# Substitutions in a minibinder for an HxlR-family regulator

The target is a bacterial transcriptional regulator of the HxlR family.

Target sequence: MENKDILGDCSNGAICHMAYTMNRIAGKWKLVILWHIYDKEVIRYGELKRNIGKITHKMLSNQLKELVSDGIIHKEIYHQVPPKVEYSLTEYGKTLAPIMDMLYEWGKKNRKD

Starting binder sequence: MTEEEYEEIVKEAPKFPKEQQDGIIDLLEIAEDPELREDGLESLKLGLEHFKKKKDEKLAKFVEKLIKMVEKDQ

Folding the sequences together gives this model.
Amino acid sequence: MENKDILGDCSNGAICHMAYTMNRIAGKWKLVILWHIYDKEVIRYGELKRNIGKITHKMLSNQLKELVSDGIIHKEIYHQVPPKVEYSLTEYGKTLAPIMDMLYEWGKKNRKD
Amino acid sequence: MTEEEYEEIVKEAPKFPKEQQDGIIDLLEIAEDPELREDGLESLKLGLEHFKKKKDEKLAKFVEKLIKMVEKDQ
Repeated sequence: MENKDILGDCSNGAICHMAYTMNRIAGKWKLVILWHIYDKEVIRYGELKRNIGKITHKMLSNQLKELVSDGIIHKEIYHQVPPKVEYSLTEYGKTLAPIMDMLYEWGKKNRKD
Repeated sequence: MTEEEYEEIVKEAPKFPKEQQDGIIDLLEIAEDPELREDGLESLKLGLEHFKKKKDEKLAKFVEKLIKMVEKDQ
């Protein structure tokens, strides 16, 4: 990641801010995943995969691991029989909600019916 | 785990009661999470002992399969 070489010169602010943002939520799937988690508040892996539909297990698993690592979503494991795993937005992740709402409204306004 | 391996396990899920179907999928995810591998493996082994004591042979065999897959991918 090249933006860390310019970390001390974030006098170019916009580039550093966008690089930070893209590192966390860019790509084909992360915003789609976050939207579903936001919509459901709490969701299990199987339901998430079914709701997105065309994502492979490997891709979804990897994307979720990155989102957890970046502190955007929380993974809760209940050690019961059988176990339960739930995903939800962290407080940090919830700060993306207004942004996701704006992206949704842009799509609603611009999509052909 | 490969997409084929995932799909094979999901295809077997309807053989279990509905509540256990989601648990099977969650067990797969625990087994594959590098951050949880040691804790997940410990939980799977404890679950295996639990299901053996309760004589739930179908779920015990499933958990045993997952443990072997996790240990193999080490």

None of these binders has been made or tested, so every structure and binding effect here is a prediction.

## E3N and P34F

Is the E3N/P34F variant expected to keep, gain or lose binding? It is likely to keep it, and the starting design remains the template, the best design so far on which each trial builds.

In the binder's first helix, E3 forms a salt bridge with target K49. The neutral N3 gives that up but hydrogen-bonds to the target backbone at H57 and K58, which may compensate. Binder P34, in a loop, only grazes target K65, and F34 finds no lasting partner.

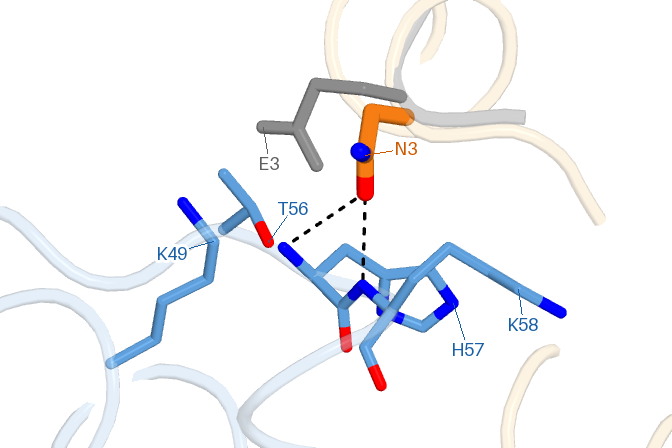
E3N beside target K49, T56, H57 and K58, with the old side chain in gray, the new one in orange and target residues in blue. The close-ups each come from a single predicted structure, whose polar contacts are dashed; the description keeps to bonds found in a majority of the models.

## D26Y and E29L

If D26Y and E29L go into the binder, is the complex more or less stable? It is predicted to be less stable, so both are dropped.

Both sit in helix 2. Binder D26 pairs with target R44 and hydrogen-bonds to the backbone of V85, while binder E29 lies against target Y45 and hydrogen-bonds to Y87. The variant has no reliable docked position, possibly because it lacks both carboxylates.

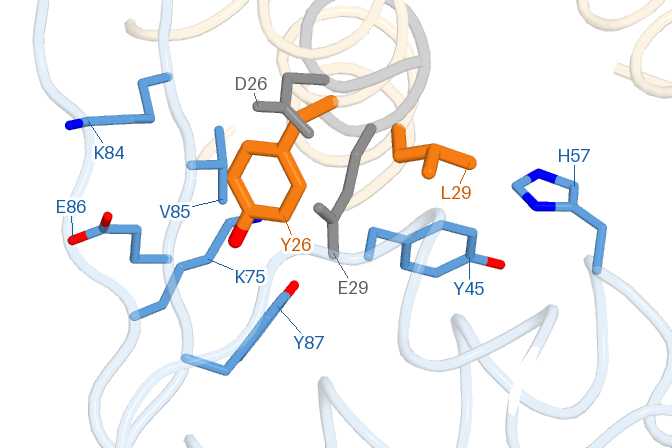
D26Y and E29L laid onto the template's pose, near target Y45, K84, V85 and Y87.

## D26T and L36M

Where does D26T/L36M stand relative to the template? It falls behind in predicted binding and is set aside.

Threonine cannot reproduce the salt bridge from D26 to target R44, and methionine replaces a helix 3 leucine that rests on target I77. The variant's placement is uncertain, and either substitution could be responsible.

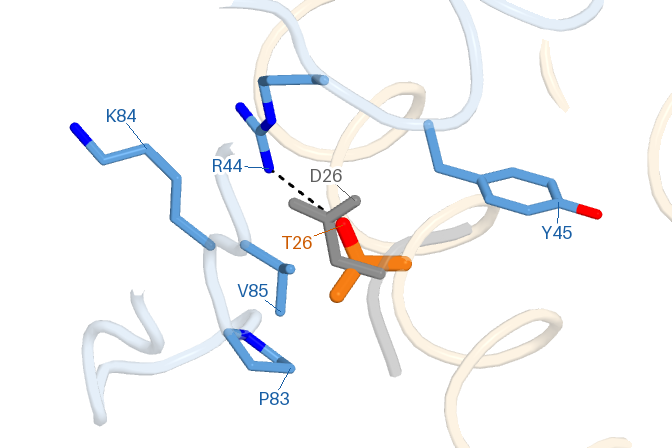
D26T with target R44, Y45, P83, K84 and V85.

## M1Q and Y6H

Should we expect M1Q and Y6H to strengthen, weaken or preserve binding? They are predicted to preserve it, leaving the template unchanged.

Binder M1 touches target H57, whereas Q1 has no consistent contact. Binder Y6 spans target Y45, K49 and H57, but the smaller H6 reaches only H57. New contacts from binder E7 to target T56 and H57 may offset the losses.

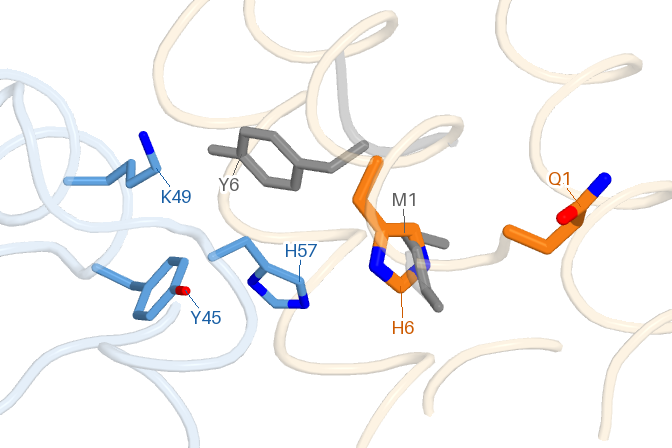
Y6H and M1Q with target Y45, K49 and H57.

## L27A and E29G

Would L27A and E29G make the complex more or less stable? The modelled complex is less stable, and neither is kept.

Alanine trims the leucine that meets target P83, and glycine removes the side chain facing target Y45 and Y87. Glycine also tends to loosen helices. Any of these effects could explain why no convincing binding arrangement emerges.

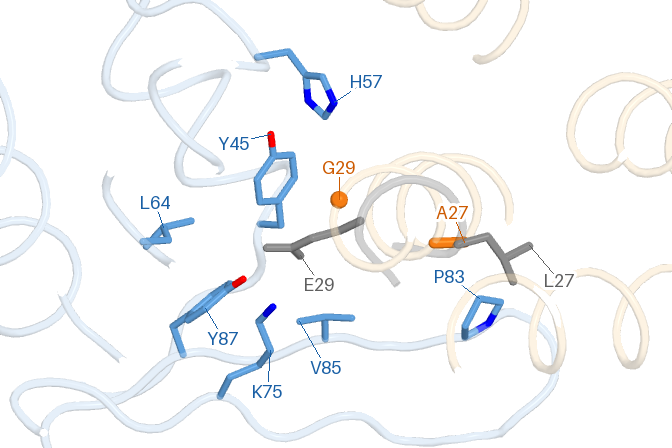
E29G and L27A near target Y45, P83, V85 and Y87.

## D26E and E32Y

How does D26E/E32Y compare with the template? Its predicted binding is weaker, so the template stands.

D26E keeps the charge but adds a carbon, which might spoil the fit to target R44 and the V85 backbone. E32Y replaces a hydrogen-bonding partner of target H57 with a bulky ring. Without a trustworthy pose, the cause stays open.

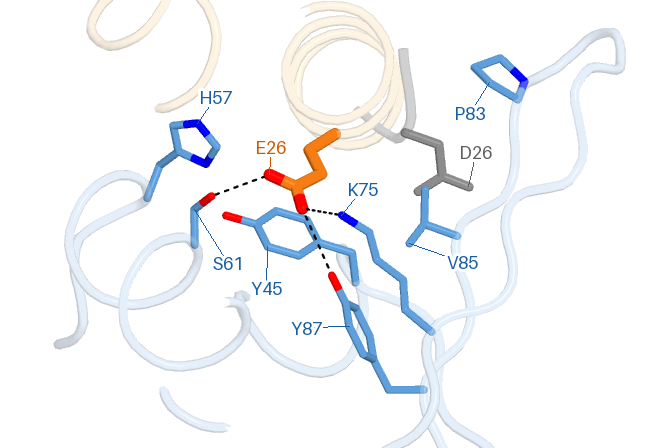
D26E with target residues including Y45, P83 and V85.

## Y6N and F51Y

Is binding likely to rise, fall or hold with Y6N and F51Y? It is expected to hold, and the template does not change.

Binder N6 keeps the tyrosine's contact with target H57 but loses Y45 and K49, while binder I25 settles against target G46 and K49. Position 51, in helix 3, stays off the interface. A large ring at position 6 appears dispensable here.

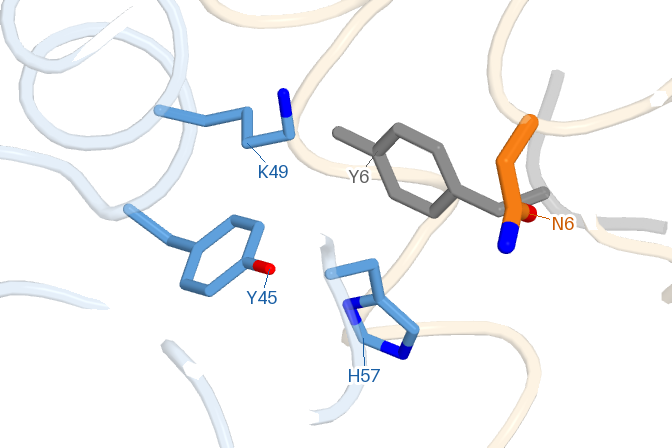
Y6N with target Y45, K49 and H57.

## E29L and H50K

With E29L and H50K in the binder, does the complex gain or lose stability? It is predicted to be about equally stable, so neither is adopted.

Binder L29 still leans on target Y45 but loses Y87, hydrogen bond included, and binder K50 merely brushes target V81. Since E29L is tolerated here, D26Y becomes the likelier cause of the D26Y/E29L setback.

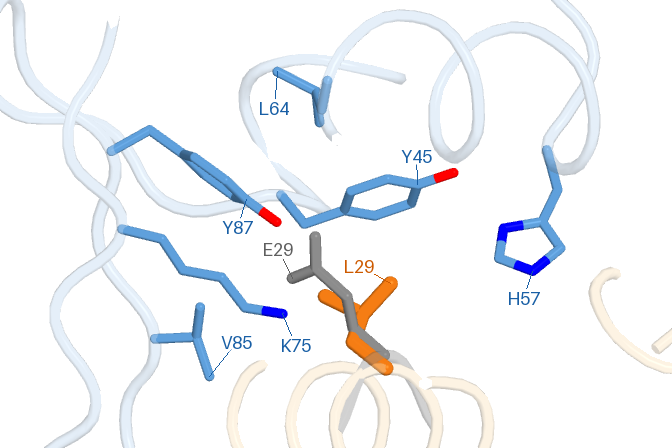
E29L near target Y45, K75 and Y87.

## D22E and D39W

Where does D22E/D39W stand against the template? It is far ahead in predicted binding and becomes the new template.

Binder D22 hardly reaches target R44 and R50. The longer E22 lies along R44 and forms a salt bridge with R50. In helix 3, D39 has no regular partner, whereas W39 covers target I77, H79 and P83. Binder E29 also gains a salt bridge with target K75, though it no longer nestles against Y87.

Better charge pairing and more buried nonpolar surface both plausibly help, but this trial cannot divide the credit.

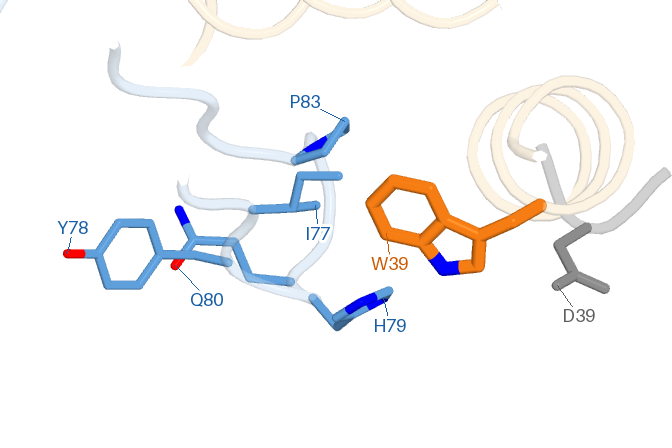
D39W near target I77, H79 and P83, with the old binder laid onto the new pose.

## Q20Y and L27T

Is Q20Y/L27T expected to keep, gain or lose binding? It is likely to keep it, and the D22E/D39W template stays.

Like the residues they replace, binder Y20 meets target P82 and binder T27 meets target P83. Helix 3 adds contacts from S43 and L46 to the same target loop, with no clear net benefit.

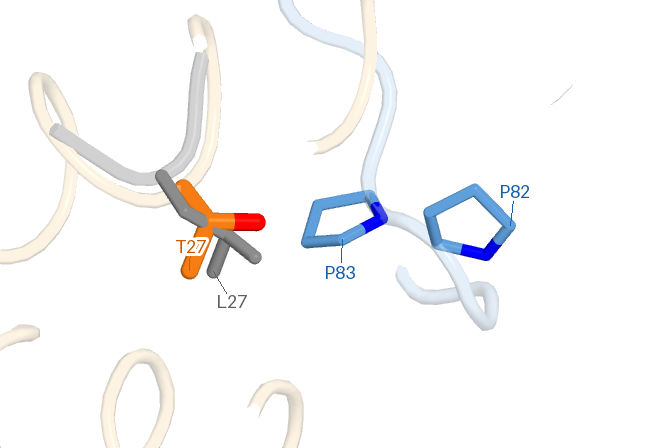
L27T beside target P82 and P83.

## E7N and G47V

If E7N and G47V go in, is the complex more or less stable? It is predicted to be more stable, and both join the template.

E7N gives up a salt bridge with target K49. In helix 3, V47 supplies a side chain where glycine has none and fits against target P82, while neighboring binder L46 now meets target V81. The added nonpolar contact seems the likelier source of the gain, though neither substitution is tried alone.

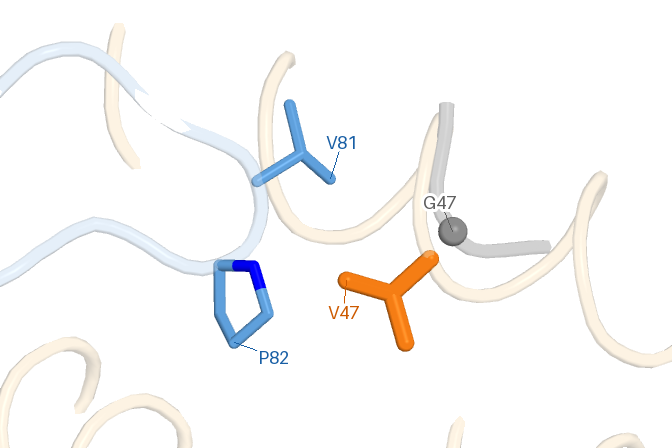
G47V beside target V81 and P82.

## D26T and L27I

Does D26T/L27I land ahead of this template, behind it or level with it? It lands behind in computed binding and is discarded.

Binder T26 reduces the salt bridge with target R44 to a hydrogen bond and loses the bond to the V85 backbone. Binder I27 still touches target P83, but V47 comes away from target P82. The result fits a preference for aspartate at 26, although L27I may contribute.

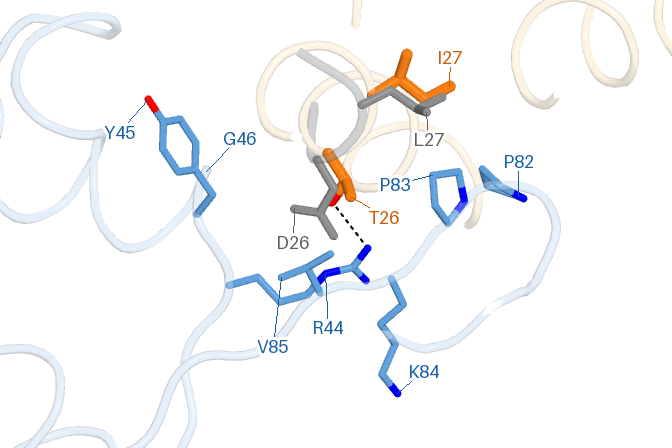
D26T and L27I near target R44, P82, P83 and V85.

## E3N and I30L

Should E3N and I30L preserve, improve or weaken binding? They are expected to weaken it, so the template holds.

Binder N3 trades the salt bridge with target K49 for a hydrogen bond. Binder L30 touches target P83 and V85 just as I30 does, while binder E29 loses its packing against target Y87. E3N is tolerated in the first trial, which hints that shape matters at 30, but the contacts do not settle it.

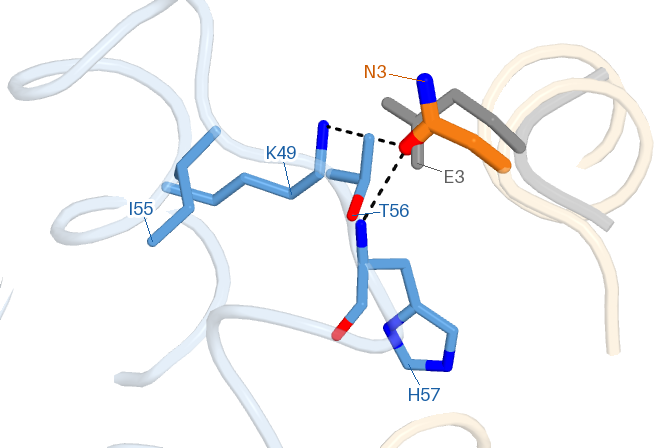
E3N with target K49, I55, T56 and H57.

## Q20E and E29M

What would Q20E and E29M do to the stability of the complex? It is predicted to be far less stable, and both are rejected.

Binder E20 stays on target P82, placing a charge beside a nonpolar ring. Binder M29 touches target Y45 and H57 but forfeits the K75 salt bridge and the Y87 hydrogen bond. The tolerated E29L comes before that salt bridge appears, so glutamate may matter more in this template.

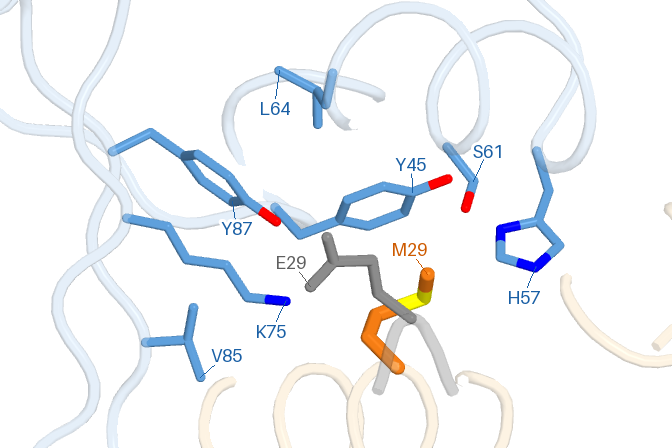
E29M near target Y45, H57, K75 and Y87.

## Q20E and L27F

Where does Q20E/L27F stand relative to the template? It trails in predicted binding and is not carried forward.

Binder E20 again contacts target P82, but F27 largely loses the leucine's hold on target P83, perhaps because the ring fits poorly. Q20E appears in both this setback and the previous one, so its charge may also carry a cost.

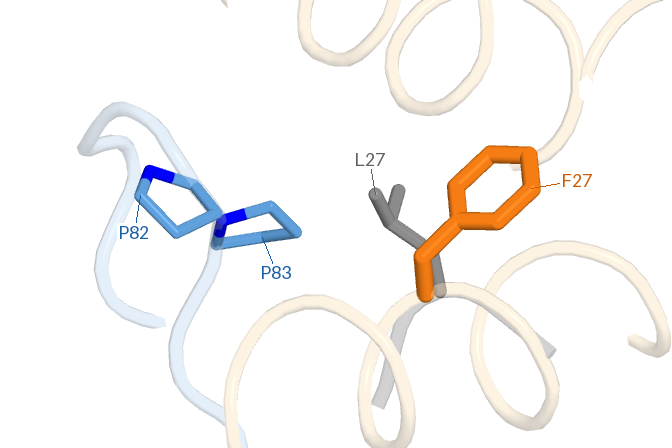
L27F beside target P82 and P83.

## Q20N and L36A

Is Q20N/L36A likely to keep, gain or lose binding? A large loss is predicted, and the template stays.

Binder N20 maintains the contact with target P82, but A36 scarcely reaches target I77, and binder E32 no longer rests against target H57. New polar contacts to target S61, K65 and K75 apparently do not compensate. Uncovering I77 is a plausible cause, though Q20N cannot be excluded.

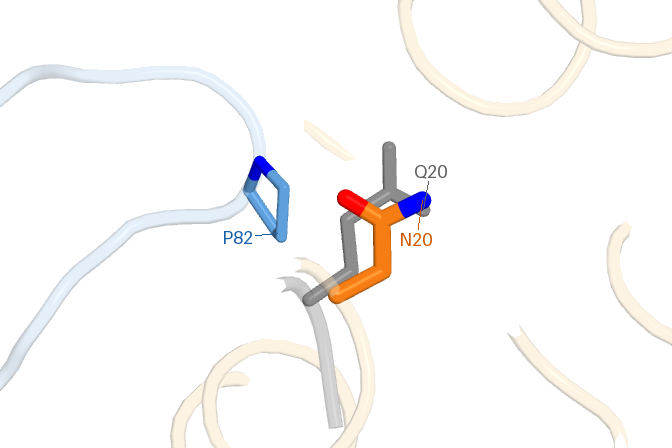
Q20N beside target P82.

## Y6K and E22Q

Would the complex be more or less stable with Y6K and E22Q? It is computed to be far less stable, so neither is retained.

The variant cannot be placed reliably, which leaves only inference. Binder Q22 lacks the charge that pairs E22 with target R50. Position 6 accepts histidine and asparagine in earlier trials, but lysine would bring a positive charge close to target K49.

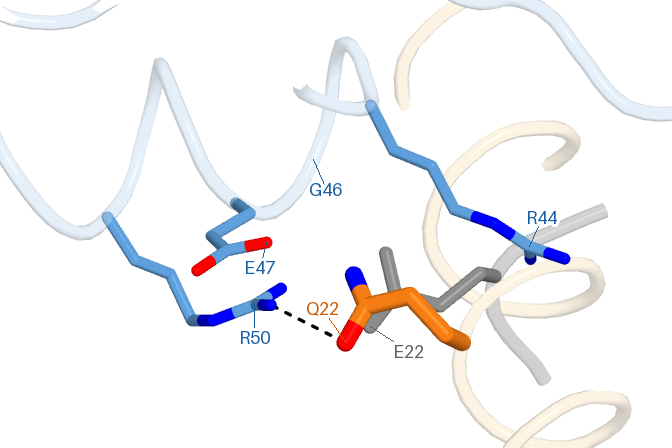
E22Q with target R44, G46, E47 and R50.

## N7Y and L46F

How does N7Y/L46F compare with the template? It is far behind in predicted binding and is dropped.

Binder Y7 loses the faint contact of N7 with target K49, and binder F46 meets target V81 as L46 does. Binder E29 also sits less snugly against target Y87. These modest changes do not explain so large a drop.

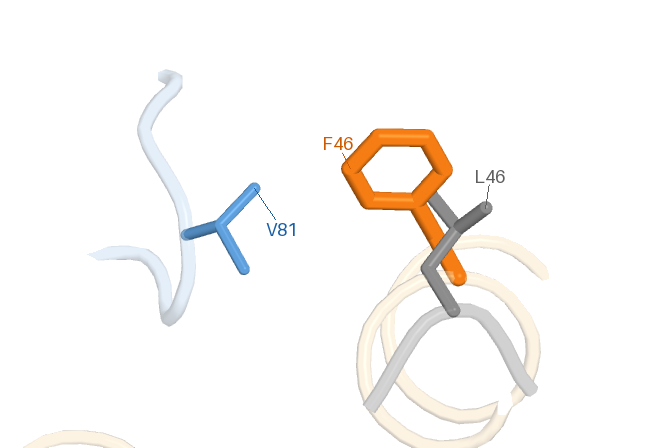
L46F beside target V81.

## What this target wants from a binder

The best design carries E7N, D22E, D39W and G47V. It is predicted to bind far better than the start, and its interface is modelled with confidence.

Its sequence is: MTEEEYNEIVKEAPKFPKEQQEGIIDLLEIAEDPELREWGLESLKLVLEHFKKKKDEKLAKFVEKLIKMVEKDQ

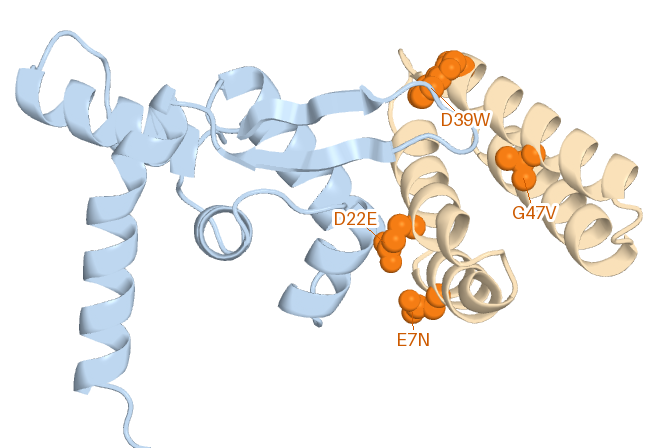
The final complex, with the target in pale blue, the binder in pale orange and E7N, D22E, D39W and G47V as orange spheres.

The predictions favor acidic side chains along binder helix 2, facing the target's basic residues. E22 reaches target R50, D26 links target R44 and the V85 backbone, and E29 engages target K75 and Y87. Every variant that replaces D26 fares worse, even with glutamate, although each carries a second substitution.

They also favor nonpolar cover for the target's strands and loop from I77 to V85. Binder L36 and W39 meet target I77, with W39 extending to H79 and P83. Binder L46 and V47 meet target V81 and P82, while L27 and I30 sit on target P83. Both improving trials add a hydrophobic side chain to helix 3 where the old residue makes no lasting contact.

Helix 1 looks more forgiving, since neutral polar residues are tolerated at 1, 3, 6 and 7 in at least some variants. Allowing for the paired substitutions, the predictions argue against removing the acids at 22, 26 and 29 from the best design, shrinking L36, or placing lysine at 6 or glutamate at 20. Bulk alone is no recipe either: variants with phenylalanine at 27 or 46 both lose predicted binding.